Substitutions in a nanobody against CsgC

The target is the curli assembly protein CsgC from Mesorhizobium, possibly a single domain of it. The site is a patch of beta strands and their adjoining loops, approached by a 120-residue nanobody. Nothing here is measured in a lab: every structure and every effect comes from computational prediction.

Target sequence: MSIKPHFFAALAPVLLSTASEASMSDQVISGEILDNRITACGVSIDDGQMATLRPFIETSANISGIFRVSVTKRSVSGTSMMNQDNAFSAGSLGNVRLVVDRPSKLSIQMIVNDADGRALCRLAAEIDLKPAEVRT

Starting nanobody, numbered sequentially along the chain: QVKLQQSGGGLVQPGGSLRLSCAASESVFGIISMGWYRQAPGNQRELVATITGDGRTTYADSVKGRFTISRDNAKNTVYLQMNNLEPGDTAVYYCNLLRRLTSDIALLYWGQGTQVTVSS

The two are predicted to dock like this:
């Protein structure tokens, strides 16, 4: 039987790990903090076979607003681009993640604004996602 | 913005049953998979069950034969029927949804978590 490989359809459900919540060894790409209510911000990247990117801010304040994430992904299969605007509340960017395969090169841009349009965090980074380590 | 709202769960005796629900706040195009994971205190979040966009299912060995994942596409909802529950099933249960955004970029959404406690 011939199976057409499809990057996310064939592998993604099994390869999604618990690392997004429990892992403390994830790579963190720090953003520029633009408001003193924010103690940290950026994008966390796990070390799974599929890279899972988690946008975040850290604050004790009950902030709401909008954040935009833009990703340009370059790999041997070509270039892909995405933009996502997402609302957030309660000082948390929520539980949405971006998933990309490895290896690839990413250009990531993010801006987080509160409900009044004040900038809270900004990030622009280039990331070289290496092949995942081969493990059982 | 898609949000996953979980419901169900609670306290149940060993041998009992629960049905967890996870509803997407709106229709989602391009679903690759939906799934259930669980995390007990001090442990990593582990896979429990998945269902792909074309309906294929997988289960962790520890729940196979006792748990059933199913989907109602009209309601944008995934379910986990949990039968013959054991104390070892005690955990916070999380649903997720993976959807295609481009040919090789996807979005992964997590629900807020639902506590399940199996105790006599």
């Amino acid at each position: 039987m011939s199976i057409k490989p499809h990057f996310f359809a064939a592998l993604a459900p099994v390869l999604l790990s618990t690392a997004s919540e429990a892992s403390m060894s994830d790579q963190v790409i720090s953003g520029e903090i633009l408001d003193n209510r924010i103690t940290a911000c950026g994008v966390s990247i796990d070390d799974g076979q599929m890279a899972t990117l988690r946008p975040f801010i850290e604050t004790s304040a009950n902030i709401s607003g909008i954040f935009r994430v833009s990703v340009t992904k370059r790999s041997v299969s070509g270039t892909s681009m995405m933009n996502q605007d997402n609302a957030f509340s309660a000082g948390s960017l929520g539980n949405v993640r971006l998933v990309v395969d490895r290896p690839s090169k990413l250009s990531i841009q993010m801006i987080v604004n509160d409900a009044d349009g004040r900038a809270l965090c900004r990030l622009a980074a280039e990331i070289d996602l290496k092949p995942a380590e081969v493990r059982t | 913005q898609v949000k996953l709202q979980q419901s169900g769960g609670g306290l149940v005796q060993p041998g009992g049953s629960l049905r967890l629900s996870c509803a997407a706040s709106e229709s989602v195009f391009g679903i690759i998979s939906m799934g259930w994971y669980r995390q007990a205190p001090g442990n990593q979040r582990e896979l429990v069950a998945t269902i792909t966009g074309d309906g294929r299912t997988t289960y962790a060995d520890s729940v196979k034969g006792r748990f059933t994942i199913s989907r109602d596409n009209a309601k944008n909802t995934v379910y986990l029927q949990m039968n013959n529950l054991e104390p070892g099933d005690t955990a916070v249960y999380y649903c997720n949804l993976l959807r295609r955004l481009t040919s090789d970029i996807a979005l992964l959404y997590w629900g807020q978590g639902t506590q399940v406690t199996v105790s006599s």

At the start, the binder's CDR3 and the adjacent Trp110 form backbone hydrogen bonds with target Asn95, Arg97 and Val99. CDR3 side chains reach target Lys73, Ser80, Met82 and Gln84, while several parts of the binder meet the target's N-terminal stretch. Each candidate is built on and compared with the reference, the best design so far.

The first candidate is S33Y+L98F. Binder Ser33, in CDR1, rests against target Pro13, and binder Leu98, in CDR3, against target Ala12 and Val99. Predicted affinity is essentially unchanged, and the reference stays. Tyr33 adds target Leu16, and Phe98 meets target Leu11, Leu16 and Val99, but binder Leu108 loses Val99. The rings seem to redistribute packing without improving it.

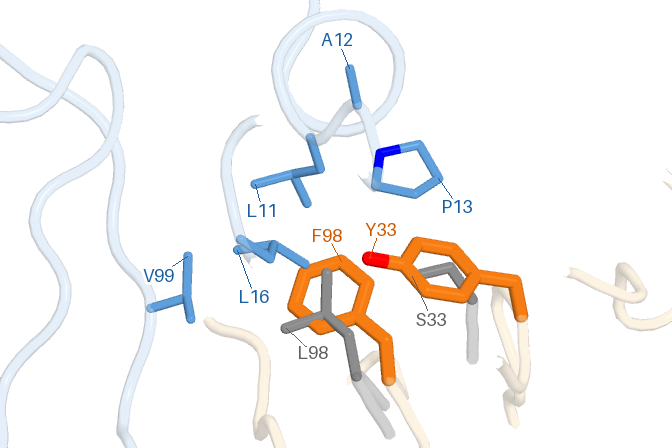
S33Y+L98F near target Pro13, Leu16 and Val99, with old side chains gray, new ones orange and target residues blue. In every panel, a dashed line is a polar contact in that particular model; the text goes by what most predictions agree on, which may be fewer bonds.

Next comes R56G+L108I. Binder Arg56, in CDR2, only grazes target Ala9, while Leu108, in CDR3, lies against target Leu16, Arg97 and Val99 and pairs its backbone with Arg97. Predicted affinity falls, and the pair is dropped. Gly56 has no lasting contact. Ile108 keeps the backbone bond and target Val99 but trades its other packing for target Leu15. Isoleucine branches closer to the backbone and may fit less well, though either substitution could be responsible.

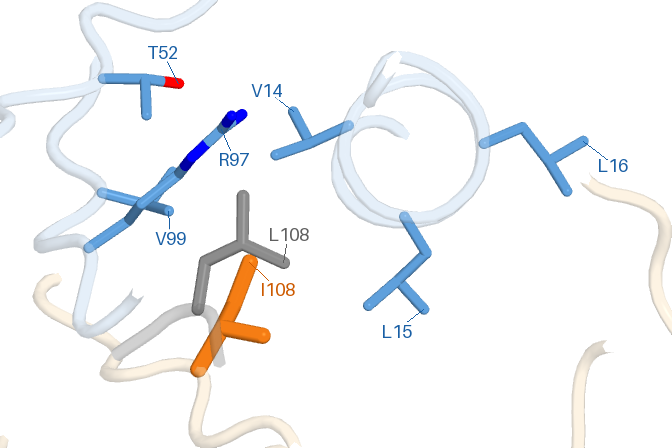
L108I beside target Leu15, Leu16, Arg97 and Val99.

L101V+D104E alters two CDR3 residues. Binder Leu101 touches target Met82, and Asp104 forms a salt bridge with target Lys73 and a hydrogen bond with Ser80, close to the like-charged target Asp101. The candidate ranks about level and is not adopted. Val101 still meets Met82, and Glu104 keeps the salt bridge while its hydrogen bonding moves to target Ser75 and Ser77. Either acid length appears workable.

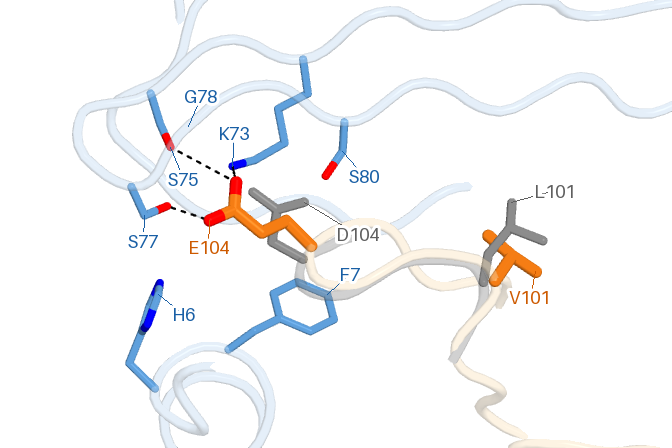
L101V+D104E near target Lys73, Ser75, Ser77 and Ser80.

L108V alone shortens the binder side chain lying against target Leu16, Arg97 and Val99. Predicted binding is far weaker, and leucine stays. The model finds no reliable pose, so there are no new contacts to read. Valine is also hydrophobic, which suggests that leucine's reach and shape matter here.

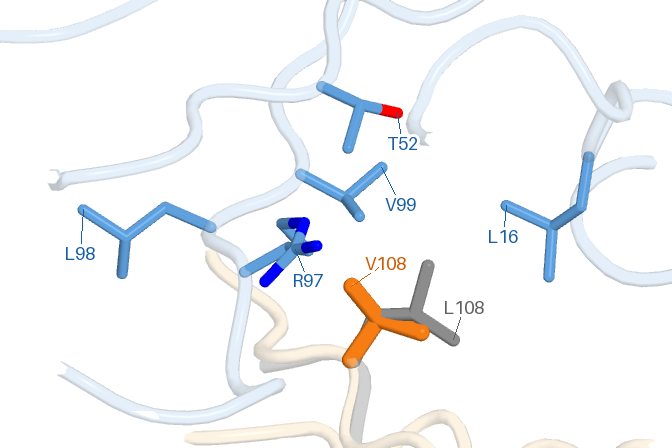
L108V laid onto the reference pose, near target Leu16, Arg97 and Val99.

L101N+L108N puts polar amides in place of the binder leucines that touch target Met82 and the patch around Val99. Predicted affinity decreases sharply, with no dependable pose, and the pair is discarded. Asparagine is probably a poor partner for these nonpolar surfaces, although the two effects cannot be separated.

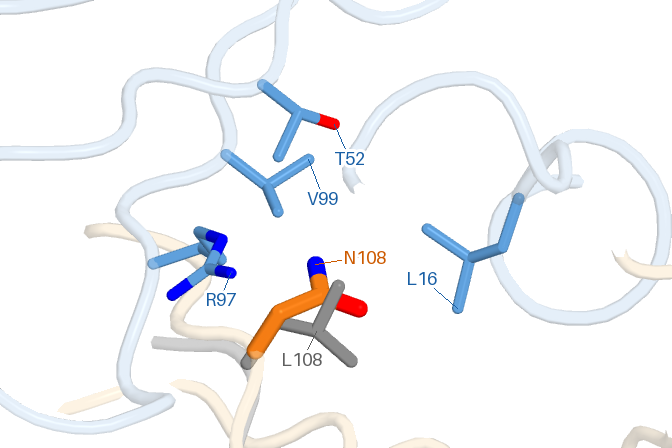
L108N laid onto the reference pose, near target Leu16, Arg97 and Val99.

In L98N+R100L, binder Leu98 starts against target Ala12 and Val99, while Arg100, also in CDR3, brushes target Phe8 and Ala9. This candidate ranks far worse and is set aside. Its placement is uncertain. Losing a nonpolar side chain at 98 is a plausible cause, but the arginine could also matter to the loop's shape.

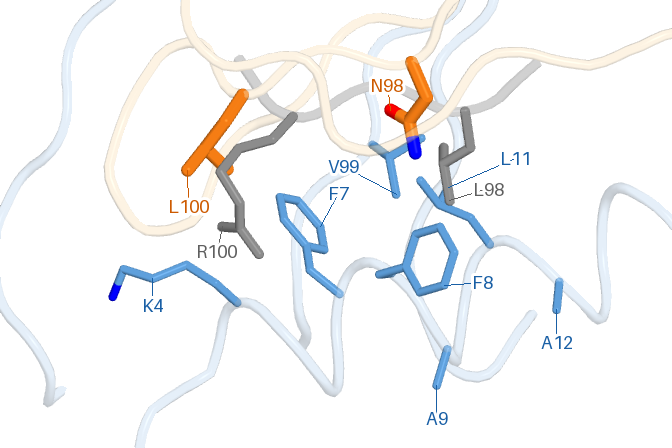
L98N+R100L near target Phe8, Ala9, Ala12 and Val99.

T50Q+A106V changes binder Thr50, in CDR2, which touches target Pro13, and Ala106, in CDR3, which touches target Phe8 and pairs its backbone with Val99. The pair is predicted to impair binding severely and is not kept. No trustworthy complex emerges. Branching beside the backbone at 106 might disturb the pairing, or the longer Gln50 might crowd the proline.

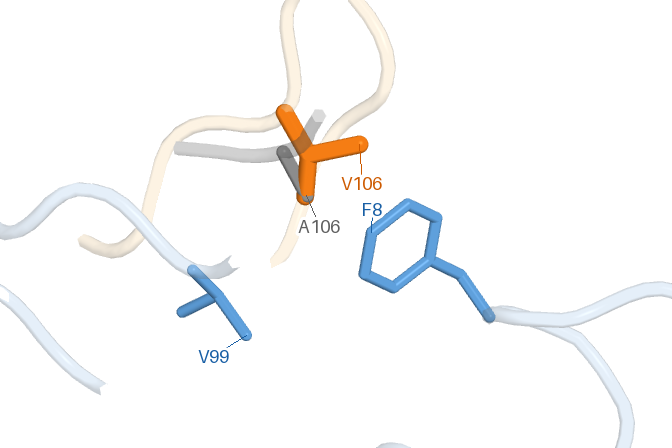
A106V laid onto the reference pose, near target Phe8 and Val99.

R56L+D104Y replaces the binder arginine that skims target Ala9 and the aspartate that engages target Lys73 and Ser80. Predicted affinity falls steeply, leaving the reference in place. The model cannot settle on a pose. Tyrosine cannot form the salt bridge and brings bulk to a polar spot, making it the likelier cause.

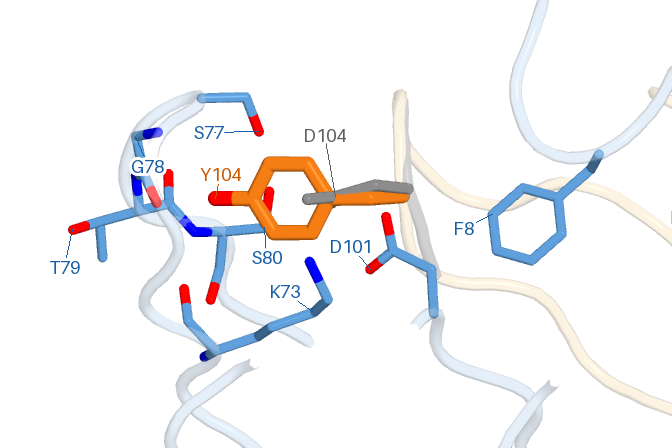
D104Y laid onto the reference pose, near target Lys73, Ser80 and Asp101.

L107F+Y109H acts at the end of CDR3, where binder Leu107 lies on target Gln84 and Leu98, and Tyr109 on target Val96. Predicted binding is much weaker, and neither substitution is kept. Again the pose is unresolved. A rigid ring at 107 may not fit, or histidine may cover the valine less well.

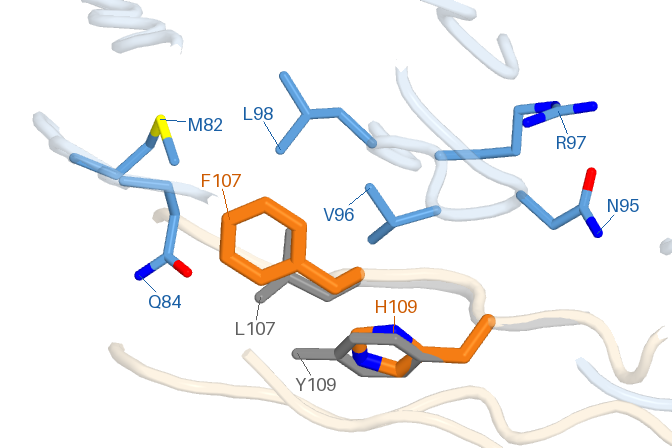
L107F+Y109H laid onto the reference pose, near target Gln84, Val96 and Leu98.

S103Y enlarges a CDR3 serine that has only glancing contact with target Phe8 and Ser80. Predicted affinity rises, and this candidate becomes the reference. Tyr103 lies against target Lys4. The ring probably reaches surface that serine could not, and since it comes alone, the gain belongs to this substitution.

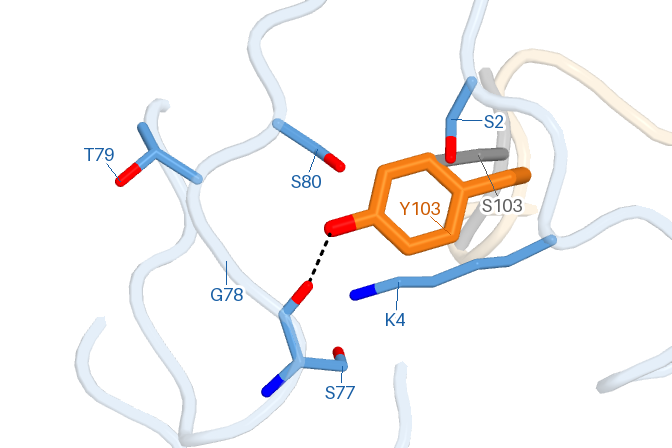
S103Y near target Lys4, Ser77 and Ser80.

L98I+A106W follows. In the new reference, binder Leu98 touches target Val99, while Ala106 touches target Phe8 and pairs its backbone with Val99. The candidate ranks worse and is dropped. The pose shifts: Ile98 moves to target Pro13, Trp106 keeps the backbone bond and spreads over target Pro13, Met50, Val99 and Val100, and binder Ile32 leaves Phe8. The extra packing may come at the cost of a less favorable placement.

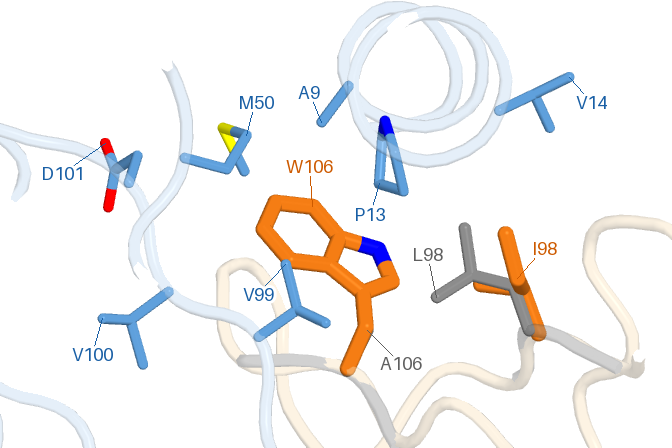
L98I+A106W near target Pro13, Met50, Val99 and Val100.

S33G+D104Y changes binder Ser33, now only brushing target Pro13, and Asp104, still engaged with target Lys73 and Ser80. Predicted affinity decreases greatly, no credible pose remains, and the reference stands. Tyr104 has now fared badly with two different partners, which points toward it without isolating it.

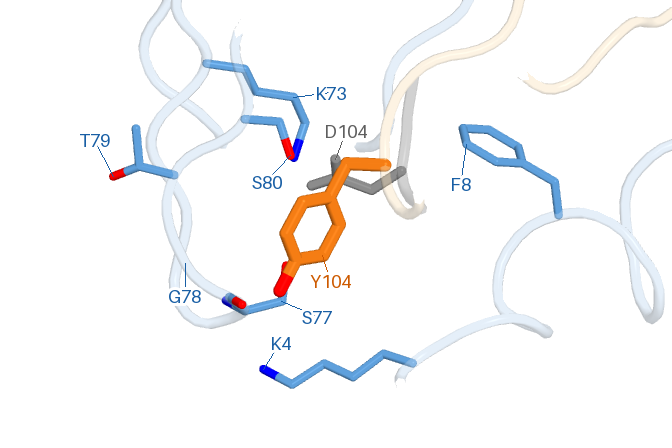
D104Y laid onto the reference pose, near target Lys73, Ser77 and Ser80.

D104G+L107M removes the binder side chain bridging to target Lys73 and replaces the leucine now resting on target Val96 and Leu98. Predicted binding is weaker, so neither carries forward. Gly104 makes a backbone hydrogen bond with target Asp101, and Met107 keeps the leucine's contacts and adds target Gln84. These gains apparently do not repay the lost salt bridge.

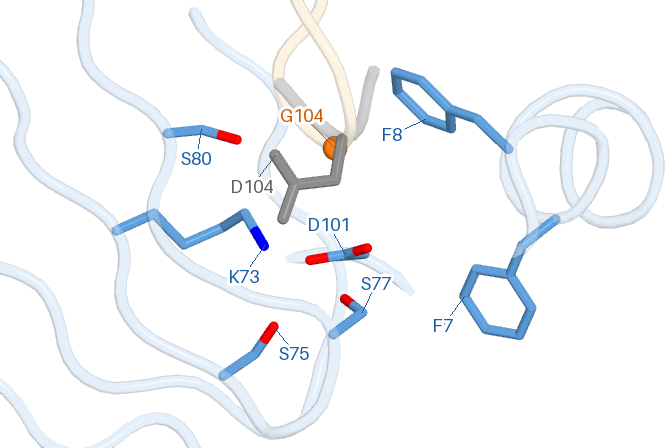
D104G near target Lys73, Ser80 and Asp101.

A106W+L108V alters the binder residues whose backbones pair with target Val99 and Arg97; Ala106 also touches target Phe8, and Leu108 target Leu16 and Val99. It ranks far worse and is discarded. Both backbone bonds survive in a shifted pose, and Trp106 meets target Met50, Val99 and Val100, but Val108 loses its packing. As with L108V alone, valine seems unable to stand in for leucine.

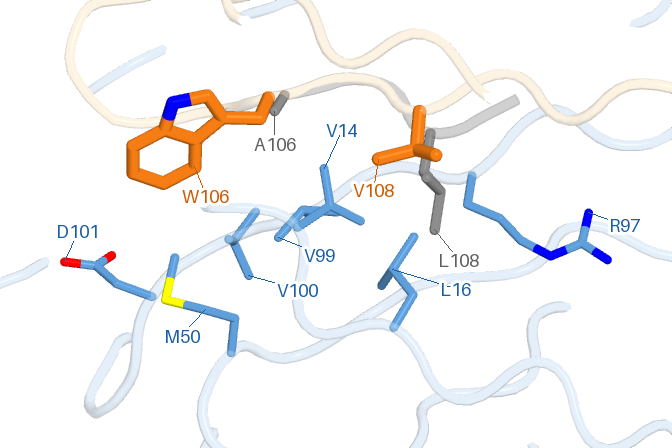
A106W+L108V near target Leu16, Met50, Arg97 and Val99.

L98M+L107Q changes binder Leu98, on target Val99, and binder Leu107, on target Val96 and Leu98. Predicted affinity increases, and both substitutions join Tyr103 in the reference. Met98 has no steady contact, while Gln107 hydrogen-bonds to target Gln84 and still lies on target Leu98. Binder Trp110 gains a backbone hydrogen bond to target Asn95, although binder Leu101 and Tyr109 lose their packing. Glutamine plausibly suits this partly polar spot, but its share of the gain is unknown.

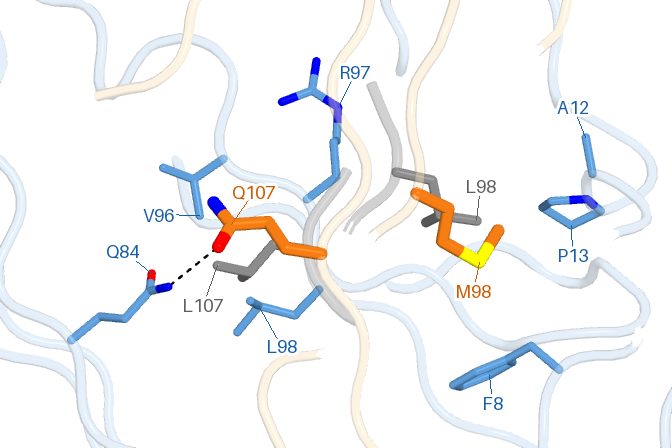
L98M+L107Q near target Gln84, Val96 and Leu98.

Y103F+A106K replaces binder Tyr103, which now only grazes target Ile3 and Phe7, and Ala106, which pairs its backbone with target Val99. The pair is predicted to improve binding and becomes the reference. In a shifted pose, Phe103 lies along target Ser77, Gly78, Thr79 and Ser80. Binder Thr102 hydrogen-bonds to Ser80, Met98 reaches Val99, and Ile32 leaves Phe8. The reseated ring may explain the gain. Lys106 makes only the same backbone bond, so the contacts do not reveal what its side chain contributes.

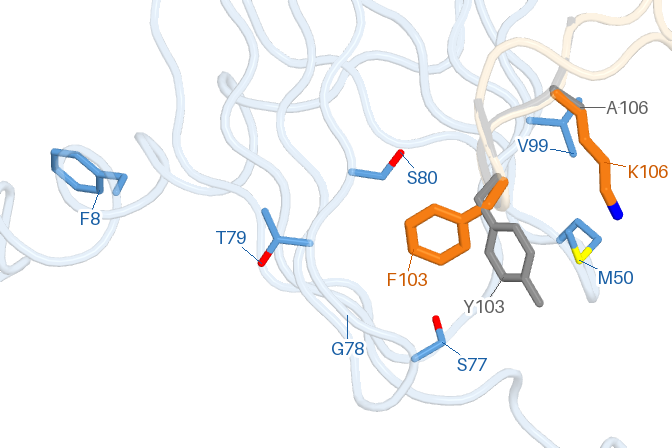
Y103F+A106K near target Ser77, Gly78, Thr79, Ser80 and Val99.

That candidate is the best overall. It carries L98M+S103F+A106K+L107Q relative to the start and ranks far better, with a confidently predicted interface.

Final nanobody: QVKLQQSGGGLVQPGGSLRLSCAASESVFGIISMGWYRQAPGNQRELVATITGDGRTTYADSVKGRFTISRDNAKNTVYLQMNNLEPGDTAVYYCNLMRRLTFDIKQLYWGQGTQVTVSS

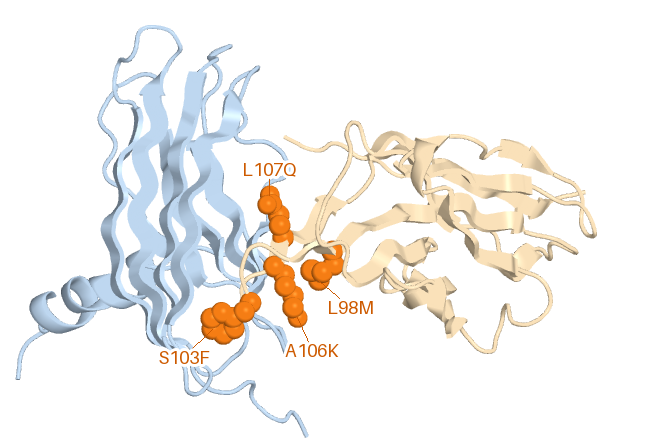
The final complex, with the target pale blue, the binder pale orange and side chains that differ from the start as orange spheres.

For this target, the predictions favor an interface carried by CDR3, with binder positions 106, 108 and 110 making backbone hydrogen bonds to target Val99, Arg97 and Asn95. Contacts with the target's N-terminal stretch vary and are absent from the final interface. Binder 104 is best left acidic, facing target Lys73, and 103 aromatic, with phenylalanine lying along target Ser77 to Ser80. Binder Ile105, never varied, packs against target Lys73, Ser80, Met82 and Val100. Leucine is favored at 108, even though it shows no steady packing in the final pose. Glutamine at 107, facing target Gln84, methionine at 98 and lysine at 106 are supported only as parts of pairs.

The clearest thing to avoid is valine at binder 108. On paired evidence, the predictions also disfavor isoleucine or asparagine at 108 and 98, tyrosine or glycine at 104, valine or tryptophan at 106, and phenylalanine at 107.